The target is elongation factor 1-beta from Thermoplasmatales, or possibly one domain of it, a protein that serves as a nucleotide exchange factor in translation. The site is a patch of beta strands and two adjoining loops, one largely polar and the other presenting a phenylalanine between glycines.

The target sequence is: MVQLRILPESVDVNLKDLRVAITASIEKLCTINEVKEEEIGFGLSALLFSVIVPDEEGKIDSVENAISSVKNVSQVDTRDVTLI

The starting design is a helical minibinder of 93 residues: SLLRAVRRVFRKYQTNDALLRLFQEKLRKIIIEFLNNDDDDDDDDDDDGSRLSGLIRLLRRYKREAQRTLSPREFRRFRRFIDELIEILERAQ

Predicted complex (target, then binder):
């Protein structure tokens, strides 16, 4: 399982709309286990996607690249990959 | 003017770090709204020193929050930025 933290491009970005756009971008690439908003301070939040990605070469990169291409995404941070 | 000095600090500390940029954007909106507060059209410039002390306390609170939230490297740059803002405001009191 892979956890992905996504930072919006601006404080004005609607995270609910961003979640919908990200979900559409990756739904055929992985299984989305959970999506939540994670507080990052200053009254701001990031999106946290917990996804199941096949443990095959290039699959995690494909998910990251798809998310990074979504409008209003400024950064995607991949956290530790947990097998199973 | 005070506002011009504040805007110069934001320009000086521009960054490509996504998290720092979000925090700076949030602070810029708060500070500029505070300094441009037009709901009172008051003339109490010196008596409004208590307004600046409130803003300074708010910035110090955000500094503490940033220390808990940012990595040590991120916080080092953010600390210089916010300390310079606080100094400008303290001198304007």
């Amino acid at each position: 399982m892979v956890q992905l933290r996504i930072l919006p491009e601006s404080v004005d970005v609607n995270l609910k709309d961003l979640r919908v756009a990200i979900t559409a971008s990756i739904e055929k690439l992985c299984t989305i286990n959970e999506v939540k908003e994670e507080e990052i301070g200053f009254g701001l939040s990031a999106l946290l996607f917990s996804v199941i990605v096949p443990d095959e070469e290039g699959k995690i990169d494909s998910v990251e690249n798809a998310i990074s291409s979504v409008k209003n995404v400024s950064q995607v941070d991949t956290r530790d990959v947990t097998l199973i | 003017s005070l506002l011009r000095a504040v805007r110069r600090v934001f320009r000086k500390y521009q960054t490509n770090d996504a998290l720092l940029r979000l925090f700076q954007e949030k602070l810029r909106k708060i500070i500029i709204e505070f300094l441009n507060n037009d709901d009172d059209d008051d003339d109490d410039d010196d008596d409004d020193g208590s307004r600046l002390s409130g803003l300074i306390r708010l910035l110090r609170r955000y500094k503490r929050e940033a220390q808990r939230t940012l990595s040590p490297r991120e916080f080092r740059r953010f600390r210089r930025f916010i300390d310079e803002l606080i100094e400008i405001l303290e001198r304007a009191q």

Every structure and outcome here comes from a computational prediction, and none from an experiment.

At the start, the binder's second helix lies across the site. Its Ala18 touches target Gln75, Leu19 meets target Ile40, and Leu22 rests on target Leu7, Pro8, Ser10 and Val11. Binder Glu25 hydrogen bonds to the polar loop, and binder Lys29 pairs with target Asp12. On the other loop, target Phe42 is surrounded by the binder's Phe23, Lys26 and Leu27 from helix 2, Tyr62, Glu65 and Ala66 from helix 3, and Phe78 from helix 4. Each round mutates the best design so far, the baseline, and is judged against it.

Round 1 changes lysine 29 to arginine and phenylalanine 78 to tyrosine. The calculation strongly disfavors the pair. Arg29 keeps the salt bridge to target Asp12 and the contact with Val11, and Tyr78 still touches target Phe42. Elsewhere, binder Leu22 loses target Val11, while binder Phe23 and Glu65 lose target Gly41. The larger side chains may shift how the binder sits, though either could be responsible. Neither is kept.

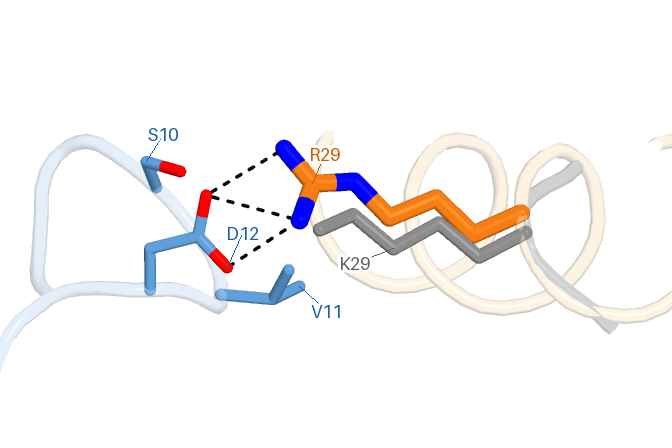
Binder lysine 29 to arginine is shown beside target Ser10, Val11 and Asp12, with the old side chain gray, the new one orange and the target's residues blue. Each close-up shows one of several predicted models, with close polar atoms joined by dashes; the text counts only contacts that most of the models share.

Round 2 changes alanine 18 to proline and phenylalanine 23 to tyrosine, both in helix 2. Together they are predicted to boost binding, and this design becomes the baseline. Pro18 touches target Gln75 as the alanine does. Tyr23 stays against target Ile40, Gly41 and Phe42, gives up Leu44, and adds a hydrogen bond to the Ile40 backbone. A ring that both covers the loop and satisfies an exposed backbone group is a plausible source of the gain, but this round does not separate the two mutations.

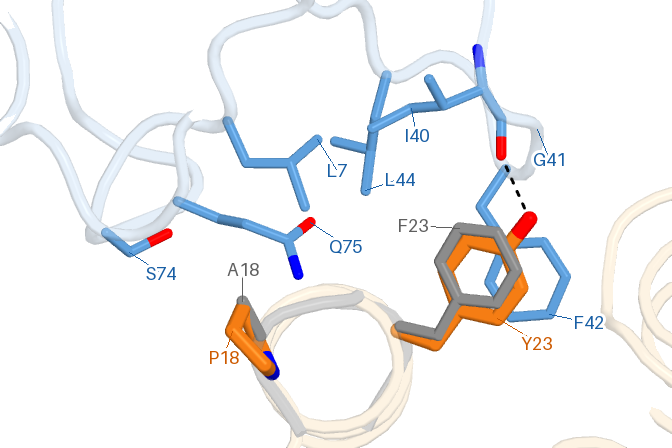
Binder phenylalanine 23 to tyrosine and alanine 18 to proline are shown with target residues including Ile40, Phe42, Leu44 and Gln75.

In round 3, glutamate 25 and lysine 26 both go to glutamine, which is expected to hurt. Gln25 retains its packing on target Ser10 and Val11 and its bond to the Val11 backbone, but loses the hydrogen bond to Ser10. Gln26 stays on target Leu44 and trades packing against Phe42 for a bond to its backbone. Binder Lys29 also slips off target Val11. Removing the negative charge near target Asp12 apparently does not make up for these changes.

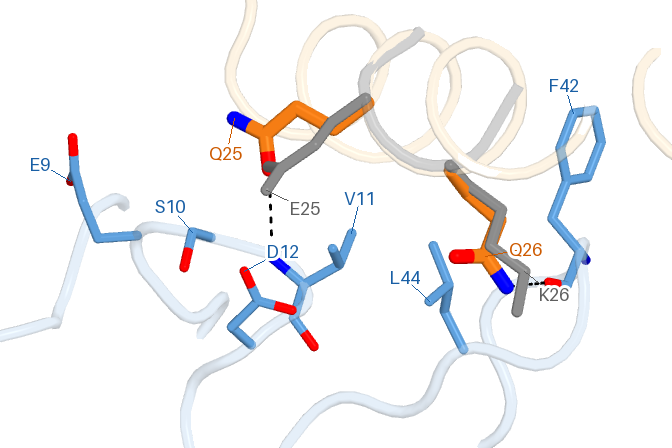
Binder glutamate 25 to glutamine and lysine 26 to glutamine appear with target Glu9 through Asp12, Phe42 and Leu44.

Round 4 combines glutamate 25 to glutamine with aspartate 47 to glycine, in a binder loop. The prediction is essentially unchanged, so the baseline stays. Position 47 has no stable contact with the target in either form. The bond from position 25 to target Ser10 is lost again, as is the contact of binder Lys29 with target Val11, so both look dispensable here. That suggests the cost in round 3 involves Gln26, at least alongside Gln25 and Tyr23.

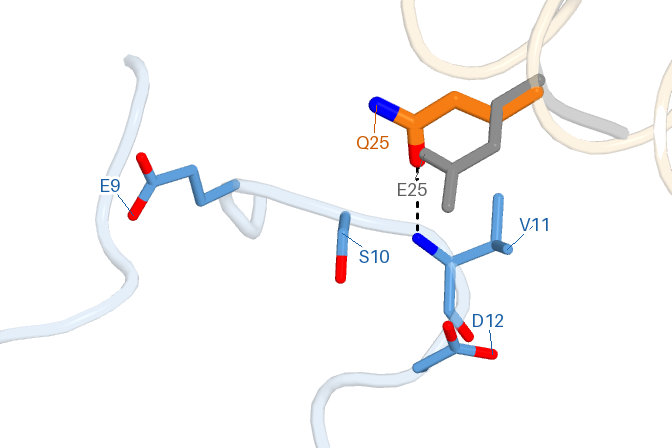
Binder glutamate 25 to glutamine is drawn against target Glu9, Ser10, Val11 and Asp12.

Round 5 takes glutamate 25 to glutamine and, in helix 3, tyrosine 62 to alanine. This is predicted to diminish binding sharply. Gln25 behaves as before, Ala62 still touches target Phe42, and binder Tyr23 loses target Gly41. Since Gln25 is tolerated in round 4, suspicion falls on Ala62: a methyl group offers the target's phenyl ring far less surface than a tyrosine does.

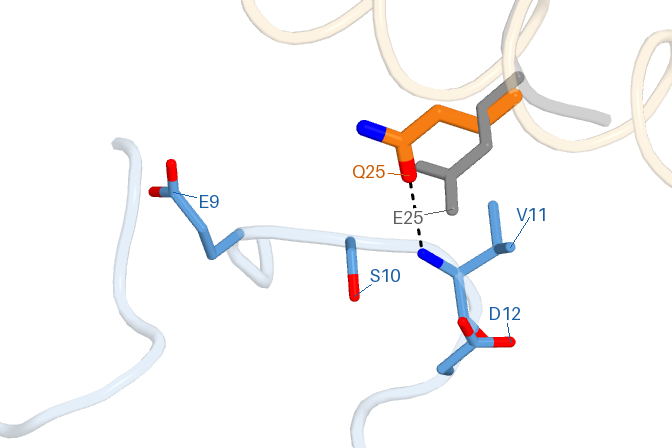
Target Glu9 through Asp12 are shown near the binder's glutamate 25 to glutamine mutation.

Round 6 changes glutamate 25 to asparagine and phenylalanine 78 to valine, and is heavily disfavored by the calculation. The shorter Asn25 loses its hydrogen bonds to the polar loop and only grazes target Val11, while Val78 still reaches target Phe42. Binder Arg21 loses a bond it makes in the baseline to the target's Glu9 backbone, Tyr23 leaves target Gly41, and Glu65 stops packing against target Phe42. New contacts with target Ser74, Leu7 and Leu44 do not compensate. Both loops appear less well held, and the blame cannot be divided.

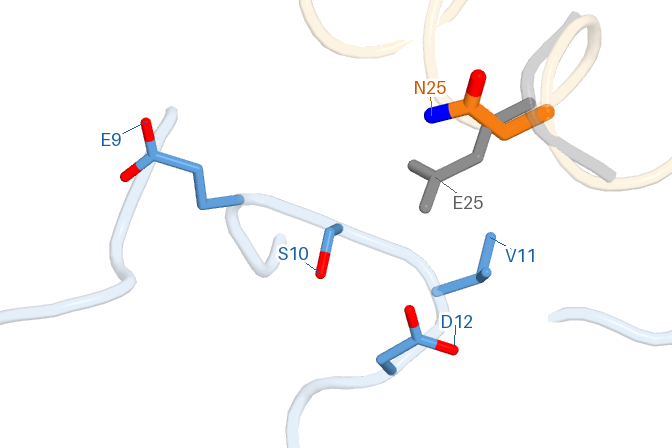
Binder glutamate 25 to asparagine is shown with target Glu9, Ser10, Val11 and Asp12.

Round 7 mutates proline 18 to alanine and leucine 22 to alanine. These are expected to hurt badly. The binder can no longer be placed reliably on the target, so there are no new contacts to read. In the baseline, Leu22 covers target Leu7, Pro8, Ser10 and Val11. Because the starting design docks with Ala18, losing the leucine's hydrophobic bulk is the likelier cause.

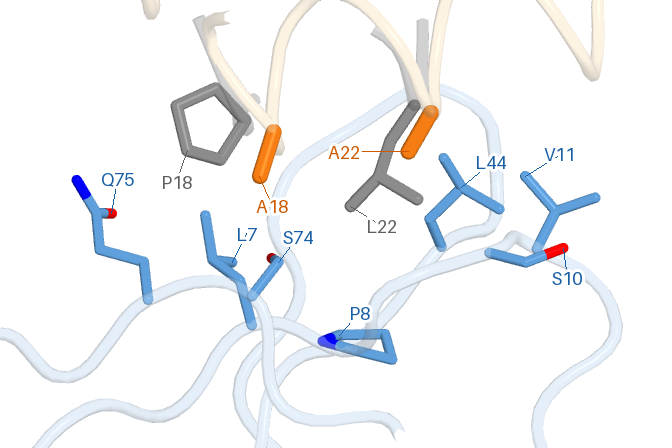
Binder leucine 22 to alanine and proline 18 to alanine are overlaid on the earlier design's pose, near target Leu7, Pro8, Ser10, Val11 and Gln75.

Round 8 changes proline 18 to histidine and leucine 22 to valine. The calculation strongly disfavors this variant and settles on no dependable binding arrangement. Valine is hydrophobic, but it is shorter than leucine and less suited to a helix, so it may fail to reach target Leu7 and Pro8. A bulky histidine beside target Gln75 could also contribute.

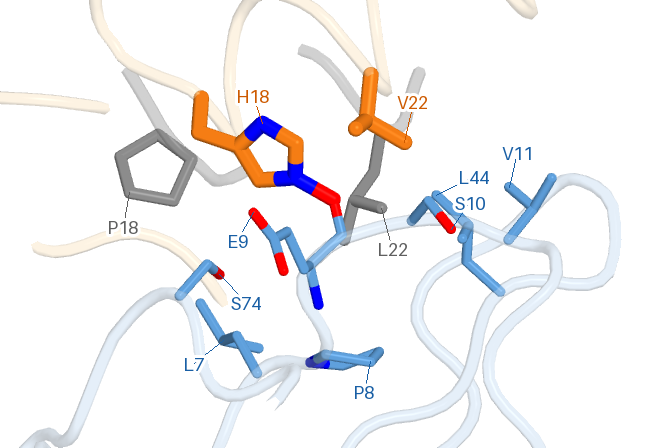
Binder leucine 22 to valine and proline 18 to histidine appear with target Leu7 through Val11, Leu44 and Ser74.

In round 9, leucine 27 to alanine comes with tyrosine 62 to alanine, and the pair is predicted to diminish binding. Both alanines still touch target Phe42, but binder Glu65, Ala66 and Phe78 no longer pack against it. Binder Ile30 now meets that ring, and Tyr23 picks up target Leu44. The pocket seems to rearrange around the missing bulk, which might be why the penalty is milder than in round 5.

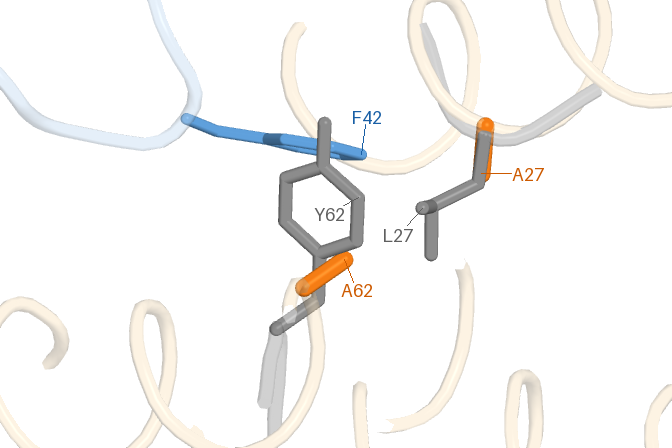
Binder leucine 27 to alanine and tyrosine 62 to alanine are drawn around target Phe42.

Round 10 changes arginine 21 to methionine and tyrosine 23 to lysine. Predicted binding falls steeply, and the model yields no trustworthy complex. Methionine cannot reproduce the arginine side chain's hydrogen bonding to the target's Glu9 backbone. Lysine puts a flexible, charged chain where a flat ring covers target Ile40, Gly41 and Phe42. Either loss could matter.

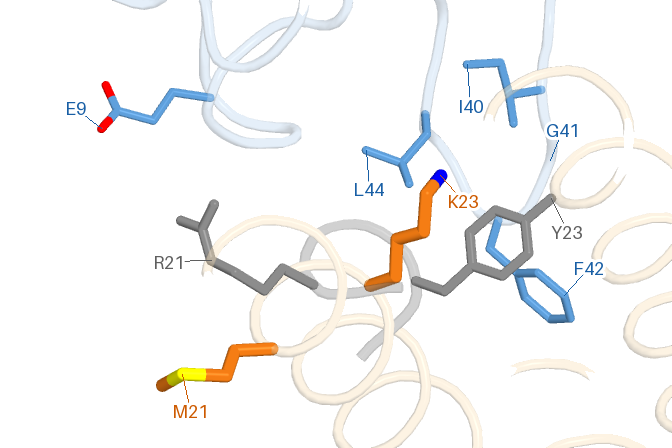
Binder tyrosine 23 to lysine and arginine 21 to methionine are shown with target Glu9, Ile40, Gly41, Phe42 and Leu44.

Round 11 takes proline 18 to alanine and glutamate 25 to aspartate. The calculation is about indifferent, and the baseline is retained. Ala18 keeps the contact with target Gln75. Asp25 touches only target Val11, without the glutamate's hydrogen bonds, and binder Arg21 loses its bond to target Glu9. Those polar contacts therefore seem to add little. The tolerance of Ala18 also points toward Tyr23 as the useful mutation in round 2.

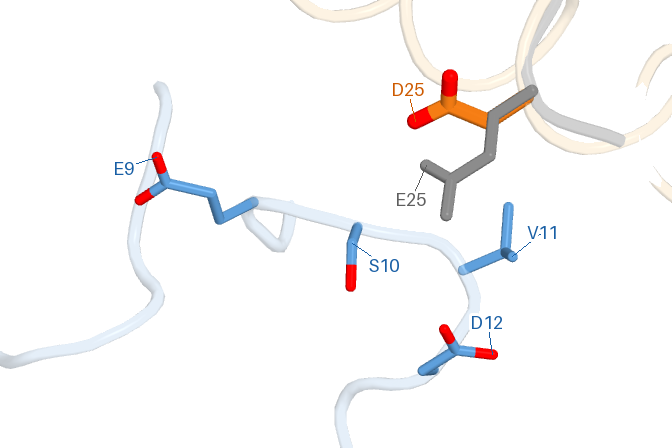
Binder glutamate 25 to aspartate is seen beside target Glu9, Ser10, Val11 and Asp12.

Round 12 changes tyrosine 23 to phenylalanine and tyrosine 62 to phenylalanine. Removing these hydroxyls is expected to hurt a great deal. Phe23 loses the bond to the target's Ile40 backbone and exchanges Gly41 for Leu44, while Phe62 remains against target Phe42. Binder Leu19 comes away from target Ile40, and binder Leu27 and Phe78 from target Phe42. Aromatic bulk alone seems insufficient, and one or both hydroxyls may help position the loop for the surrounding packing.

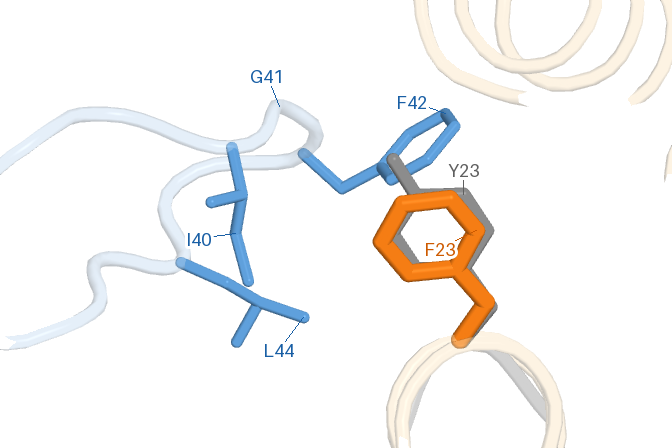
Binder tyrosine 23 to phenylalanine is drawn with target Ile40, Gly41, Phe42 and Leu44.

Round 13 mutates tyrosine 62 to tryptophan and glutamate 65 to threonine, a turn apart in helix 3. The combination is strongly disfavored by the calculation. Both new residues touch target Phe42, but Thr65 lacks the glutamate's bond to the Phe42 backbone and its contact with Gly41. On helix 2, Arg21, Tyr23 and Lys26 lose target Glu9, Gly41 and Phe42, respectively. Threonine may be too short, the indole may crowd the pocket, or both.

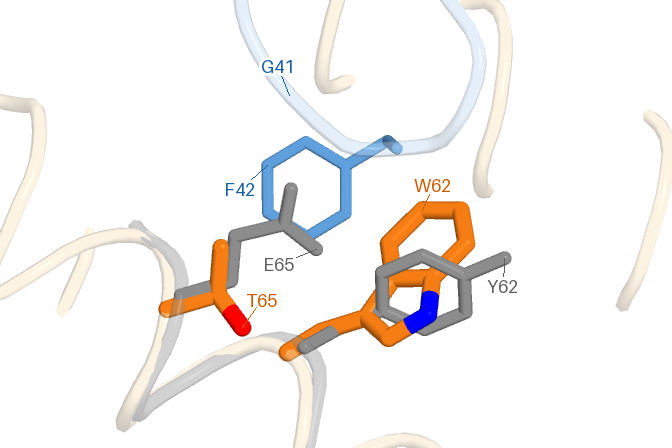
Binder glutamate 65 to threonine and tyrosine 62 to tryptophan appear next to target Gly41 and Phe42.

Round 14 changes tyrosine 23 to tryptophan and lysine 26 to glutamine. The pair is expected to help, and both mutations pass into the new baseline. Trp23, whose indole NH can donate a hydrogen bond, preserves the link to the target's Ile40 backbone, while its packing narrows to Phe42. Gln26 keeps target Leu44 and bonds to the Phe42 backbone in place of the lysine's packing there. Binder Tyr62 now bonds to that backbone too. Better pairing with the loop's main chain plausibly explains the gain, though Gln26 also appears in the disfavored round 3, so its value may depend on its neighbors.

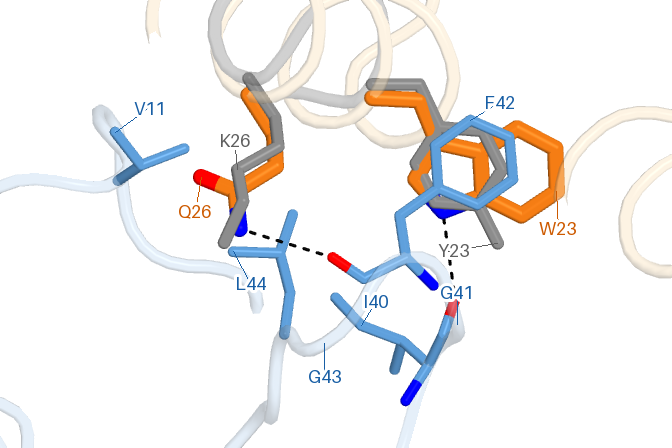
Binder tyrosine 23 to tryptophan and lysine 26 to glutamine are shown with target Val11 and Ile40 through Leu44.

Round 15 changes alanine 66 to threonine and threonine 69 to histidine, both in helix 3, and is predicted to diminish binding. Thr66 still touches target Phe42, and position 69 makes no lasting contact before or after. Binder Glu65, however, loses its packing on target Gly41 and Phe42. A branched side chain at 66 may crowd the rim of the pocket, but an effect of His69 cannot be excluded.

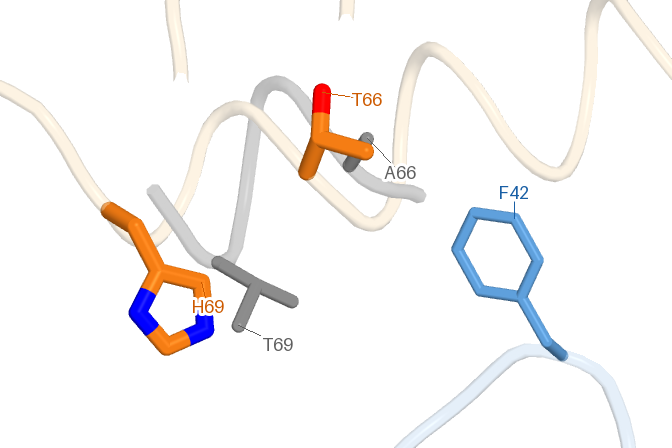
Binder alanine 66 to threonine and threonine 69 to histidine are drawn with target Phe42.

Round 16 pairs leucine 55 to isoleucine, also in helix 3, with threonine 69 to histidine. The calculation disfavors it. Neither side chain at 55 engages the target consistently, and His69 gains a contact with target Ile40. The contacts do not explain this result.

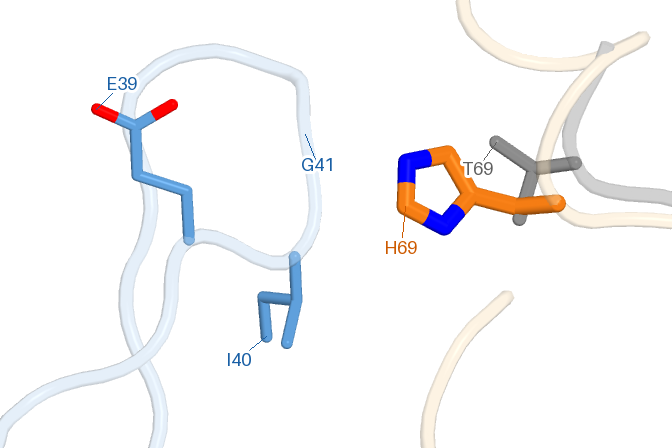
Binder threonine 69 to histidine is shown near target Glu39, Ile40 and Gly41.

In round 17, leucine 27 to alanine accompanies threonine 69 to histidine. This is expected to hurt severely, and the binder's placement becomes uncertain. Leu27 lines the pocket for target Phe42 in the baseline, and the preceding His69 variants still dock, so trimming the leucine probably adds to the damage. Ala27 does allow docking in round 9, so its effect seems to depend on context.

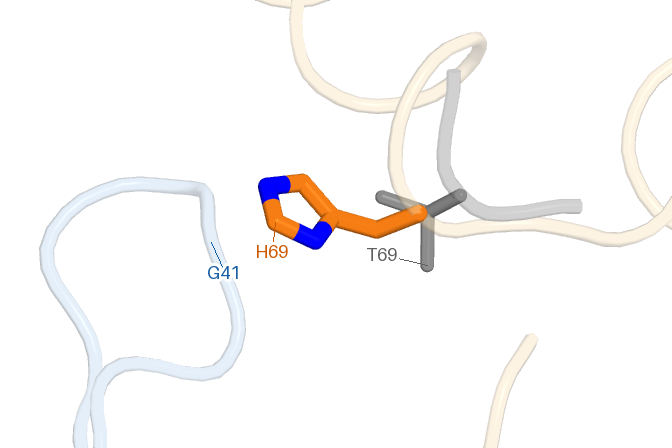
Binder threonine 69 to histidine is shown near target Gly41, with the variant superimposed on the earlier design's pose.

Round 18 changes tyrosine 62 to alanine and, in helix 4, aspartate 83 to asparagine. Binding is predicted to diminish greatly. Position 83 has no steady partner on the target either way. Ala62 touches target Phe42 but cannot bond to its backbone. Binder Glu65 loses its packing on target Gly41 and Phe42, and Glu25 its bond to target Val11, although Trp23 gains packing on target Ile40. The missing tyrosine is the most economical explanation.

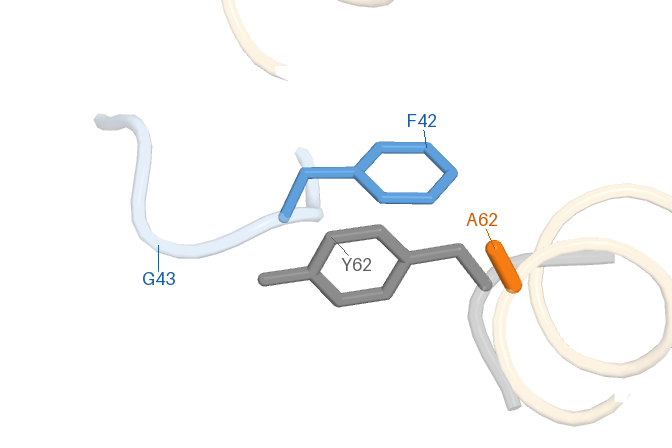
Binder tyrosine 62 to alanine is drawn beside target Phe42 and Gly43.

Round 19 combines tyrosine 62 to alanine with threonine 69 to histidine, which the calculation disfavors by a wide margin. Position 62 again loses its bond to the target's Phe42 backbone. Binder Glu65 and Ala66 stop packing against that residue, and Glu25 loses its bond to target Val11. His69 reaches target Ile40, but this apparently cannot replace what the tyrosine supplies.

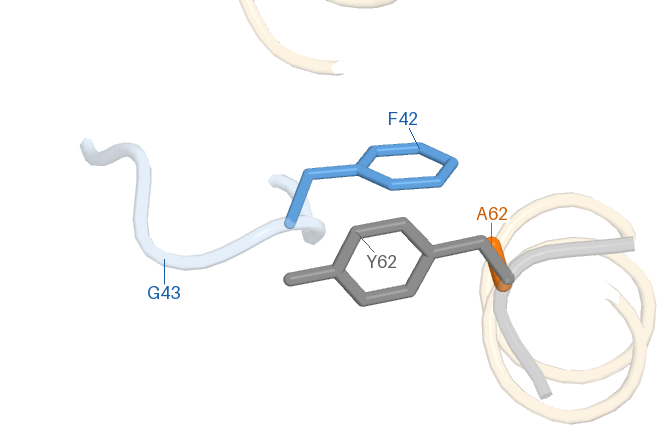
Target Phe42 and Gly43 are shown with the binder's tyrosine 62 to alanine mutation.

The best design overall is the one from round 14: SLLRAVRRVFRKYQTNDPLLRLWQEQLRKIIIEFLNNDDDDDDDDDDDGSRLSGLIRLLRRYKREAQRTLSPREFRRFRRFIDELIEILERAQ

It differs from the start by alanine 18 to proline, phenylalanine 23 to tryptophan and lysine 26 to glutamine. The calculation favors it over the starting design and models its interface with confidence.

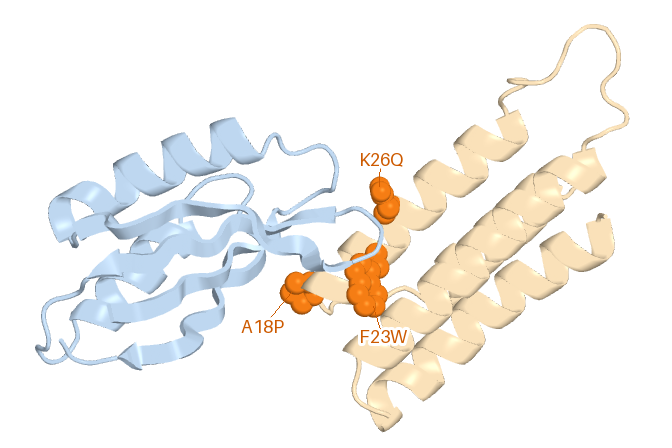
The whole final complex is shown with the target pale blue, the binder pale orange and the side chains that differ from the start as orange spheres.

What the predictions favor is a binder that encloses the ring of target Phe42 while hydrogen bonding to the backbone around it. Binder position 23 does best with an aromatic residue that can donate a bond to target Ile40, either tyrosine or, together with Gln26, tryptophan. Position 62 favors tyrosine, since every variant replacing it fares worse. Binder Leu27, Glu65, Ala66 and Phe78 complete the pocket, and Leu22 supplies hydrophobic reach to target Leu7 and Pro8. The binder's edges look more permissive: position 18 accepts proline or alanine, and position 25 accepts glutamate, glutamine or aspartate, while Lys29 maintains the salt bridge to target Asp12.

Because the mutations all come in pairs, these assignments remain inferences. With that caution, the predictions argue against shrinking the binder's Leu22, Leu27, Tyr62, Glu65 or Phe78, placing lysine at 23, stripping the hydrogen bond donors from 23 and 62, or enlarging pocket residues 62, 66 and 78. No variant with histidine at 69 is favored, even when it adds a contact with the target.